Mutations in a minibinder against a Thalassospira xianhensis cytoplasmic protein

Target, a cytoplasmic protein from Thalassospira xianhensis, or possibly one domain of it: MQNIESPWTTASLKTAFEESSLIDSEEFKVEIVDGASPVLKVTANEFGDIELYVSVVEEQILTSVLLCKRSDIAEQAELEGMMLRNHKTILPLSAFGITTVAGEEWYEIFGAMSARSPISAFVTEVRTIANNAVEVVTELLADLMVQQAA

Starting binder, a helical design of 92 residues: MSMYESRARLLKTMFRFILRLVKYLERRGNLTEEIEEKFEELKELVEEFVNNPDMSPEEQKELFEETVDVFKELIKLIKEVRKEAKEEERRQ

Predicted starting complex, target first:
Amino acid sequence: MQNIESPWTTASLKTAFEESSLIDSEEFKVEIVDGASPVLKVTANEFGDIELYVSVVEEQILTSVLLCKRSDIAEQAELEGMMLRNHKTILPLSAFGITTVAGEEWYEIFGAMSARSPISAFVTEVRTIANNAVEVVTELLADLMVQQAA
Amino acid sequence: MSMYESRARLLKTMFRFILRLVKYLERRGNLTEEIEEKFEELKELVEEFVNNPDMSPEEQKELFEETVDVFKELIKLIKEVRKEAKEEERRQ
Repeated sequence: MQNIESPWTTASLKTAFEESSLIDSEEFKVEIVDGASPVLKVTANEFGDIELYVSVVEEQILTSVLLCKRSDIAEQAELEGMMLRNHKTILPLSAFGITTVAGEEWYEIFGAMSARSPISAFVTEVRTIANNAVEVVTELLADLMVQQAA
Repeated sequence: MSMYESRARLLKTMFRFILRLVKYLERRGNLTEEIEEKFEELKELVEEFVNNPDMSPEEQKELFEETVDVFKELIKLIKEVRKEAKEEERRQ
């Protein structure tokens, strides 16, 4: 009997996620995004249709939500300092980061977990990051808007 | 980047997230008249800000502050509805 110690690929992770009894029908929509490296686009219908991007790179599952372009923020250093000081406390199972998409830097929330993790851990990761994204929009960015009003 | 441009981009980014949340509430049958009305108010203010780059600095600041206040109220309403929906789910 094959156990879960075999690492997921992007394709096998998609299948296991879609077939999991741990998610409700219509809770998520999952698509493969074609490219040089396959990526899953997971739409979290219970979290305002937020889109998460999931890839397996070597031994890691990387899950990401893009928040906003770095160039859209006036006080970048202040925001980045706040993120680094606080993400351990306010972002369960995830962290803030900066990633490049099509030549532009974006702030993101991302998580990294072992590609050998059970599917239940991945389901938890996806839900947690989706909820974290909603919380960040409603709490942190709202506070930043108030600061920029001054 | 100018203060106007920075503010305009931030408002557009926040509006995109709020639009997604409002559409989610509508699809789930949880869109209240109060949220819908506040959302339309927000939309008009964001459009006014974005379509008037030549506002005086004082006009820009006043409009931005008004728009931020509407964002905050709308977020509060959305959070209340999400909290109630989660409590109902637990009871089932």

The site comprised an acidic loop and strand on the target (N45 to I50), nearby residues including L67, C68, S71 and D72, and a helical stretch from V134 to A149 that mixed nonpolar and acidic side chains. Every structure, and every gain, loss or tie described here, was computed rather than measured. Each variant was built on the baseline, the best design up to that point.

The first variant combined R20K, R27K and R82L, and its predicted hold on the target was about the same. Neither it nor the starting design could be placed reliably on the target, so there were no contacts to compare. The starting design remained the baseline.

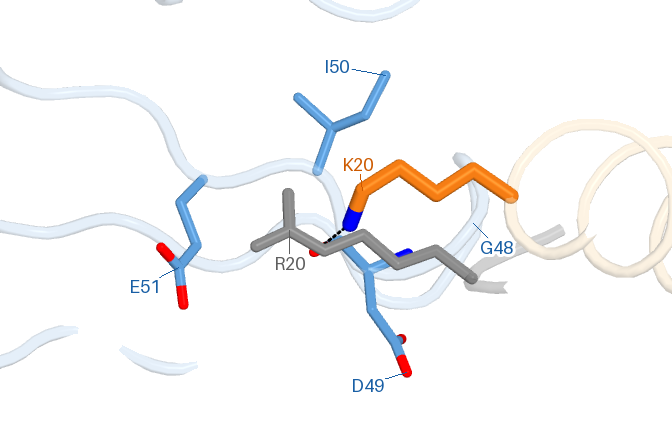
R20K near target G48, D49, I50 and E51, with the old side chain in gray, the new one in orange and target residues in blue. Here and below, any dashes link polar atoms that lie close in one sampled model; the text follows the consensus of the predictions, so the two can differ.

For L10E, F17W and K23R, the prediction was a large rise in binding, and a defined pose emerged. All three positions lay in binder helix 1. W17 rested against target I50, V65, L67 and V137 and hydrogen-bonded to the L67 backbone. Tryptophan plausibly suited this patch because it offers both a broad nonpolar surface and a ring NH, which phenylalanine lacks. R23 lay against target G48 and formed a salt bridge with D49, while E10 only grazed M145. The individual contributions were not separated, and all three mutations entered the baseline.

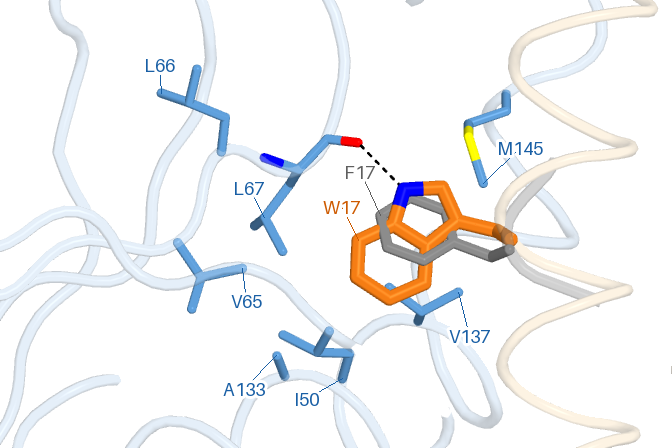
F17W among target I50, V65, L66, L67, A133, V137 and M145.

With M3I, E10L and F71Y, modelled binding moved sharply downward. Position 3 made no steady contact with either side chain. L10 gained nonpolar contact with target L144, M145 and Q148, but the pose shifted. In helix 3, F71 had covered target A142 and V146, whereas Y71 met M145, and binder I75 lost A142. The added hydroxyl may have suited that nonpolar surface poorly, although the leucine could also have driven the shift. The variant was discarded.

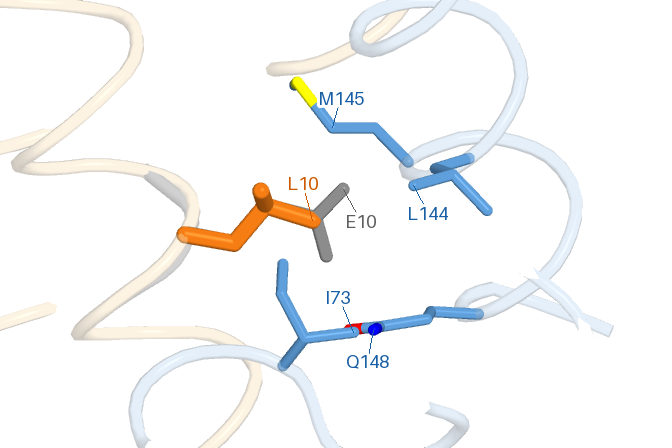
E10L with target I73, L144, M145 and Q148, the old binder laid onto the new pose.

Against the baseline, the M3Y and L21F variant was predicted to be a much weaker binder. Position 3 again stayed off the target. L21 had only brushed target V134, V137 and T138, and F21 pressed more fully against them, but binder W17 lost V65 and R9 lost K69. The larger ring may have crowded the neighboring interface. Neither mutation was kept.

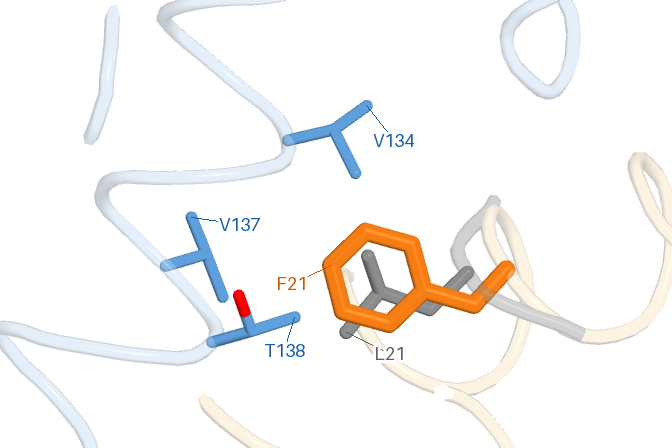
L21F beside target V134, V137 and T138.

R27H and N30L together improved predicted affinity. R27, in helix 1, had formed a hydrogen bond to the target N45 backbone and a salt bridge with D49; the shorter H27 lay against E46 instead. Binder R23 gained close contact with D49 and T13 with M145, although R9 lost its salt bridge with E104. Position 30, in a loop, had no steady target contact before or after. Both mutations were carried forward.

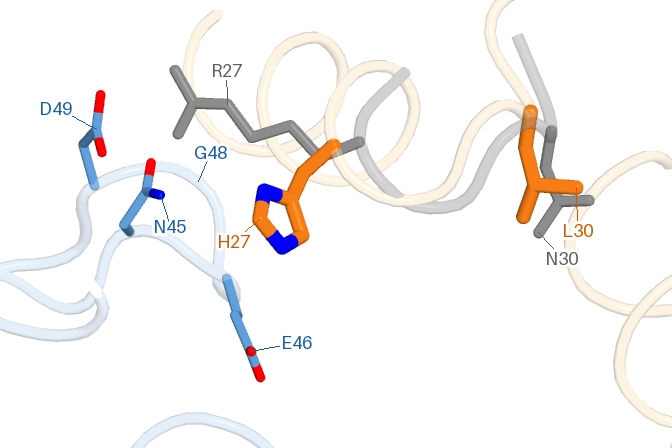
R27H and N30L, with target N45, E46, G48 and D49.

H27D was expected to weaken binding greatly. Where histidine had rested on target E46, aspartate made only glancing contact with N45, E46 and G48. Binder R23 lost its close fit against D49, and F64 and V68 lost A149. A negative charge beside target E46 and D49 was probably repelled, and H27 was retained.

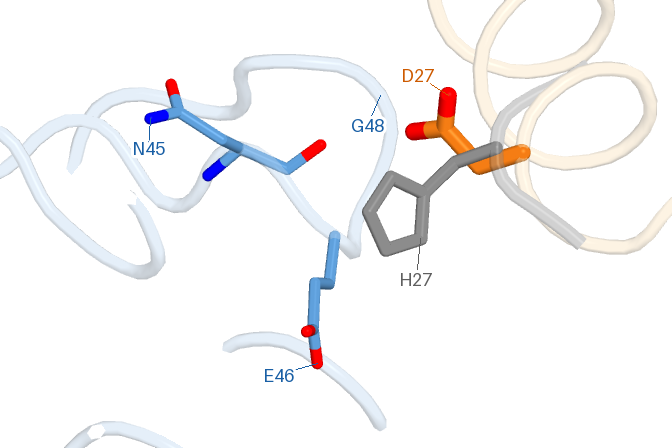
H27D near target N45, E46 and G48.

The next variant carried E10W and L21W, and its computed hold was much looser. E10 had touched target A149, while W10 spread over M145, V146 and A149 and hydrogen-bonded to the M145 backbone. W21 replaced light contacts with firmer ones to target V137, T138 and A142, including a hydrogen bond to T138. Elsewhere, binder R23 lost contact with D49 and V68 with A149. The local gains did not explain the result, though two bulky rings may have strained the overall fit. The baseline was unchanged.

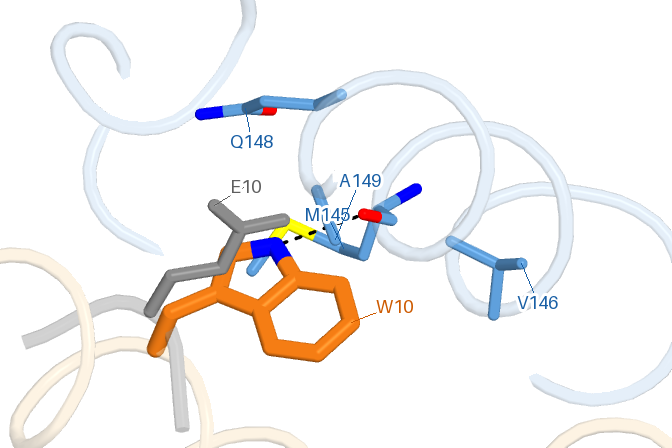
E10W against target M145, V146, Q148 and A149.

For Y24D, predicted binding was down. The helix 1 tyrosine had lain against target F47 and V134, linking the loop to the helix, and aspartate scarcely reached either. Binder R28 also lost its hydrogen bond to the E46 backbone. Removing an aromatic surface and placing a carboxylate near the acidic loop probably both contributed, and Y24 stayed.

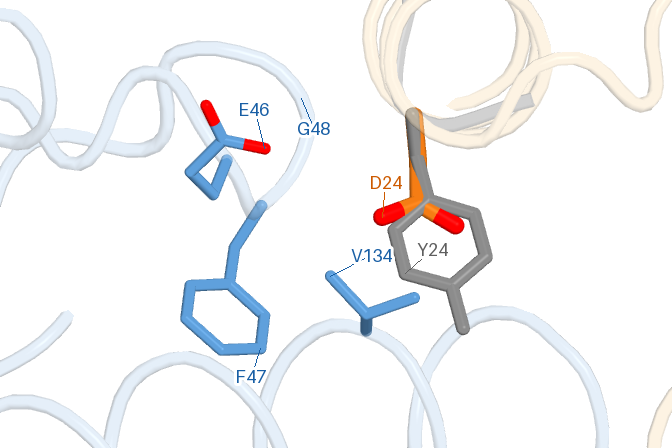
Y24D near target E46, F47, G48 and V134.

After the reversion H27R, modelled binding moved downward. Arginine gave up the histidine's contact with target E46 and recovered the N45 backbone hydrogen bond and the D49 salt bridge, while binder R23 lost its close fit against D49. The two arginines may have competed for one aspartate. Because L30 was present in both designs, this comparison showed a predicted benefit from histidine itself, which was kept.

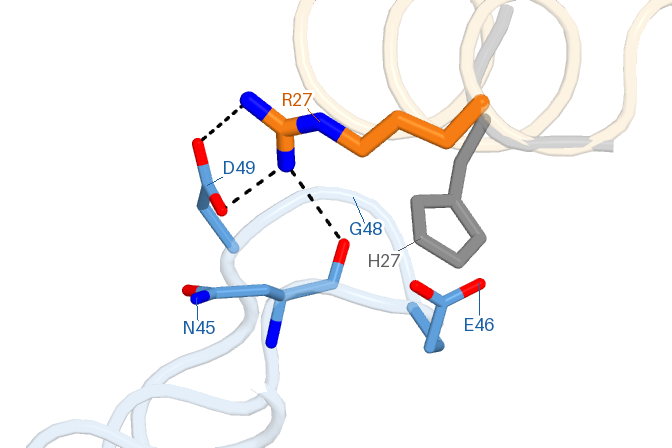
H27R with target N45, E46, G48 and D49.

Relative to the baseline, the L21V, V68P and K86F variant was computed to bind far more weakly. V21 touched target V137, where leucine had skimmed V134 to T138. In helix 3, P68 kept target A149 but lost V146, and F86 abandoned the lysine's salt bridge with E135. Proline lacks the backbone NH that a helix needs, making it a plausible cause, but it was not tested alone. None of the three was adopted.

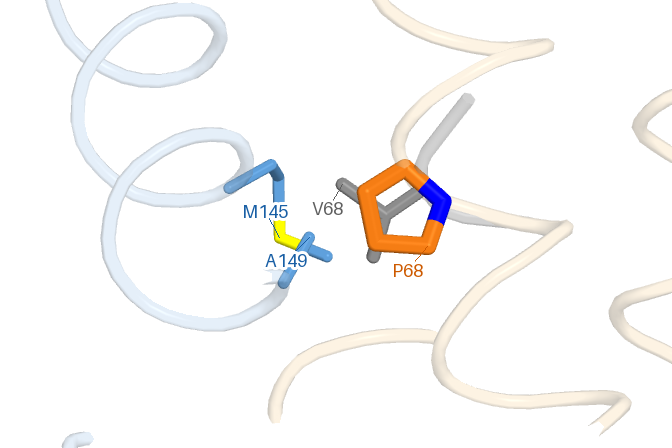
V68P near target M145 and A149, the old binder laid onto the new pose.

R28E with K72F greatly reduced predicted affinity. R28 had hydrogen-bonded to the target E46 backbone, whereas E28 hardly met that residue and brought a like charge toward it. F72 touched target V146 just as lysine had, so the ring found no new partner. Binder contacts with target M145, D49 and A149 also lapsed. The charge reversal offered the clearer explanation, though it was not isolated, and the variant was dropped.

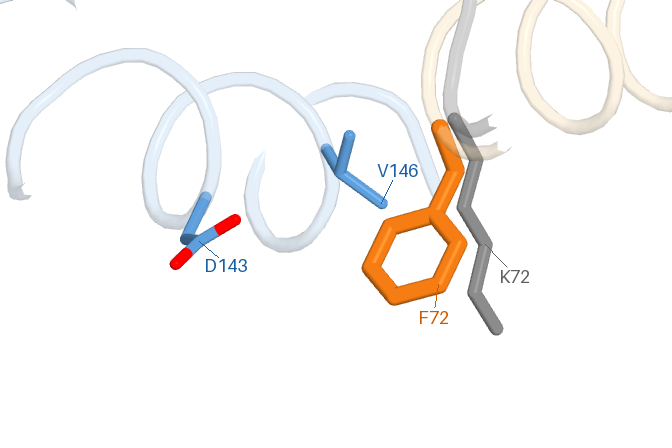
K72F beside target D143 and V146.

M14R, R28W and R82L were expected to weaken binding considerably. R14 preserved the methionine's contact with target M145 and added a backbone hydrogen bond there, and W28 still bonded to the E46 backbone. In helix 3, L82 kept touching target T138 but gave up the arginine's hydrogen bond to it and its salt bridges with E135 and E139. Binder F71 also lost A142 and V146. Losing these polar links, or placing a charge against M145, could have been responsible. The baseline stood.

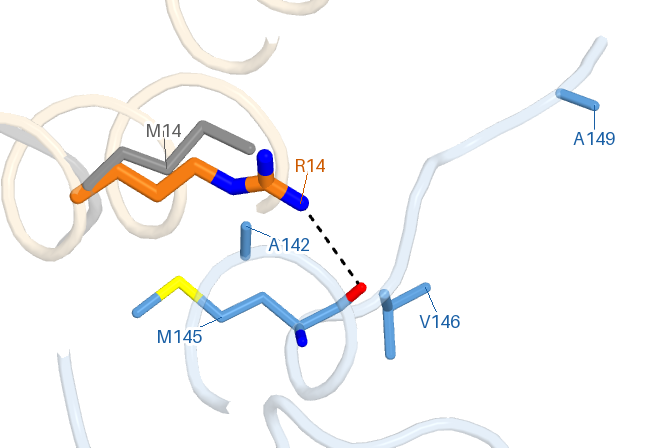
M14R with target A142, M145, V146 and A149.

The following variant combined H27F, K72P and I78L, and its predicted hold was much looser. F27 and P72 kept their predecessors' contacts with target E46 and V146, respectively, while L78 lost a faint contact with T138. Binder F71 came away from A142, and R82 lost its hydrogen bond to T138. These losses were consistent with proline distorting helix 3, although the other mutations could have contributed. The set was rejected.

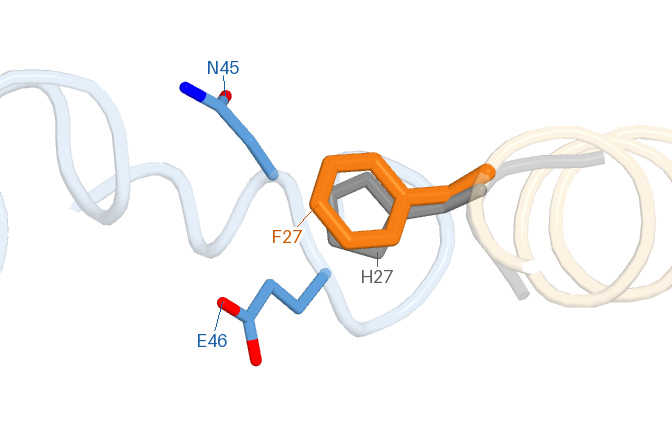
H27F beside target N45 and E46.

For R20L, predicted binding was up. Arginine at this helix 1 position had touched target G48, and leucine reached both G48 and I50. Binder W17 traded I50 for C68, E10 gained contact with M145 and a hydrogen bond to Q148, and R9 was no longer close to the like-charged target K69. A compact nonpolar side chain probably covered I50 better and let the helix settle. R20L joined the baseline.

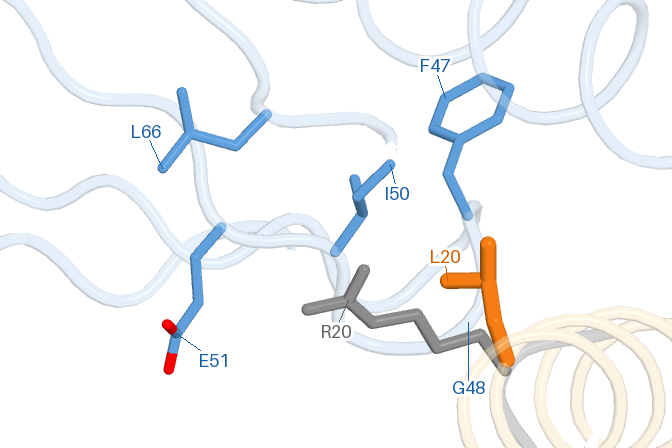
R20L among target F47, G48, I50, E51 and L66.

With L20Y, L21I and K86H, modelled binding fell steeply. Y20 kept target I50 but exchanged G48 for D49, I21 moved from V137 to T138, and H86 lost the salt bridge with E135. Binder H27 also lost contact with N45. The larger ring and the β-branched isoleucine may have fitted helix 1 less well against the target, but their effects could not be separated. None was retained.

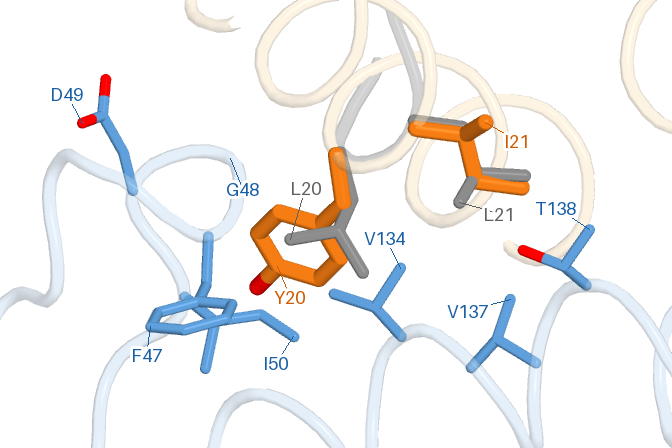
L20Y and L21I with target F47, G48, D49, I50, V134, V137 and T138.

Compared with the baseline, the R23W and F71V variant was predicted to be the weaker binder. W23 kept target G48 but lost D49, along with the positive charge that had complemented it. The smaller V71 reached target V146 but no longer A142, and binder E10 lost its hydrogen bond to Q148. Either mutation could account for the decline, and both were left out.

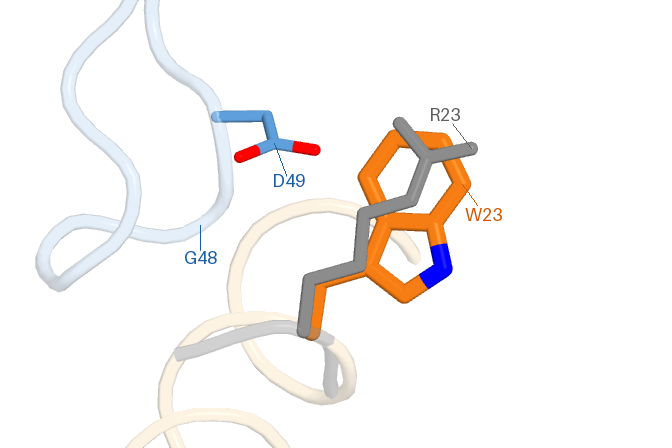
R23W near target G48 and D49.

K86E left predicted affinity essentially as it was. The salt bridge with target E135 gave way to a like-charge approach, and binder R82 lost its bridge to E139. These pairs near the end of helix 3 probably contributed little, as is common for solvent-exposed charges. The baseline kept K86.

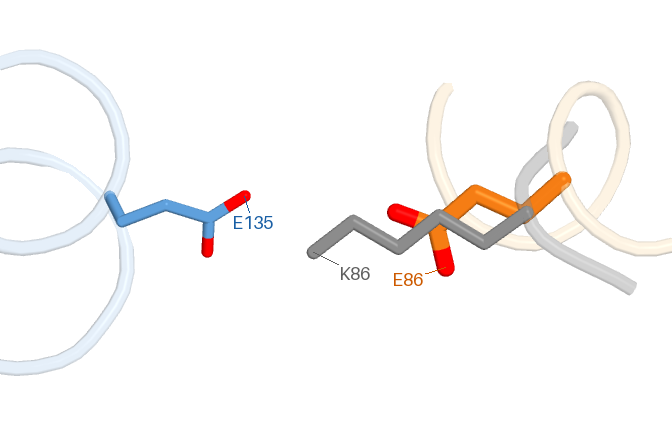
K86E beside target E135.

The best design carried L10E, F17W, R20L, K23R, R27H and N30L. It had a confidently modelled interface and was predicted to bind far better than the starting design.

Final sequence: MSMYESRARELKTMFRWILLLVRYLEHRGLLTEEIEEKFEELKELVEEFVNNPDMSPEEQKELFEETVDVFKELIKLIKEVRKEAKEEERRQ

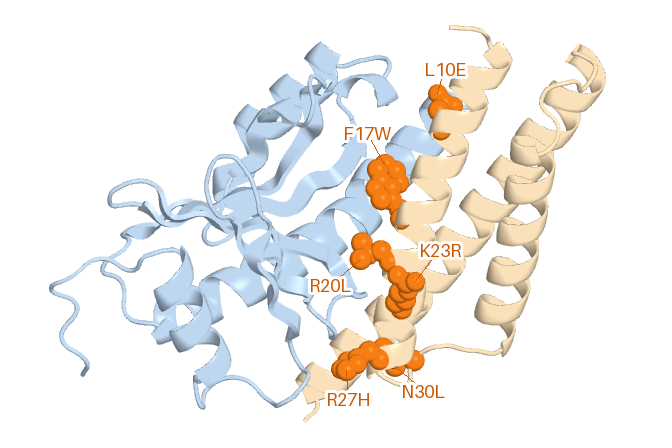
The whole final complex, with the target in pale blue, the binder in pale orange and side chains that differ from the start as orange spheres.

Overall, the predictions favored a nonpolar center on binder helix 1. W17 lay against target C68, V137, L141, A142 and M145 and hydrogen-bonded to the L67 backbone, flanked by M14 on M145, L20 on G48 and I50, and the aromatic Y24 on F47 and V134. Along the target's acidic loop and strand, they favored arginine at 23 and 28 and a compact histidine at 27. Binder R9, E10 and T13 added hydrogen bonds to target Q148, S71 and D72 at the edge. On helix 3, the nonpolar F64, V68, F71 and I75 covered target A142, V146 and A149, while K79 and R82 met the acidic residues nearby. The charge at 86 mattered little.

Single mutations supported leucine at 20, tyrosine at 24 and histidine at 27 most directly, and argued against aspartate at 24 or 27. Evidence from combined mutations also disfavored glutamate at 28, proline in helix 3, large nonpolar residues at 10, and replacing L21 or F71. Added bulk or an extra salt bridge was no guarantee of better predicted binding, particularly when contacts elsewhere were lost.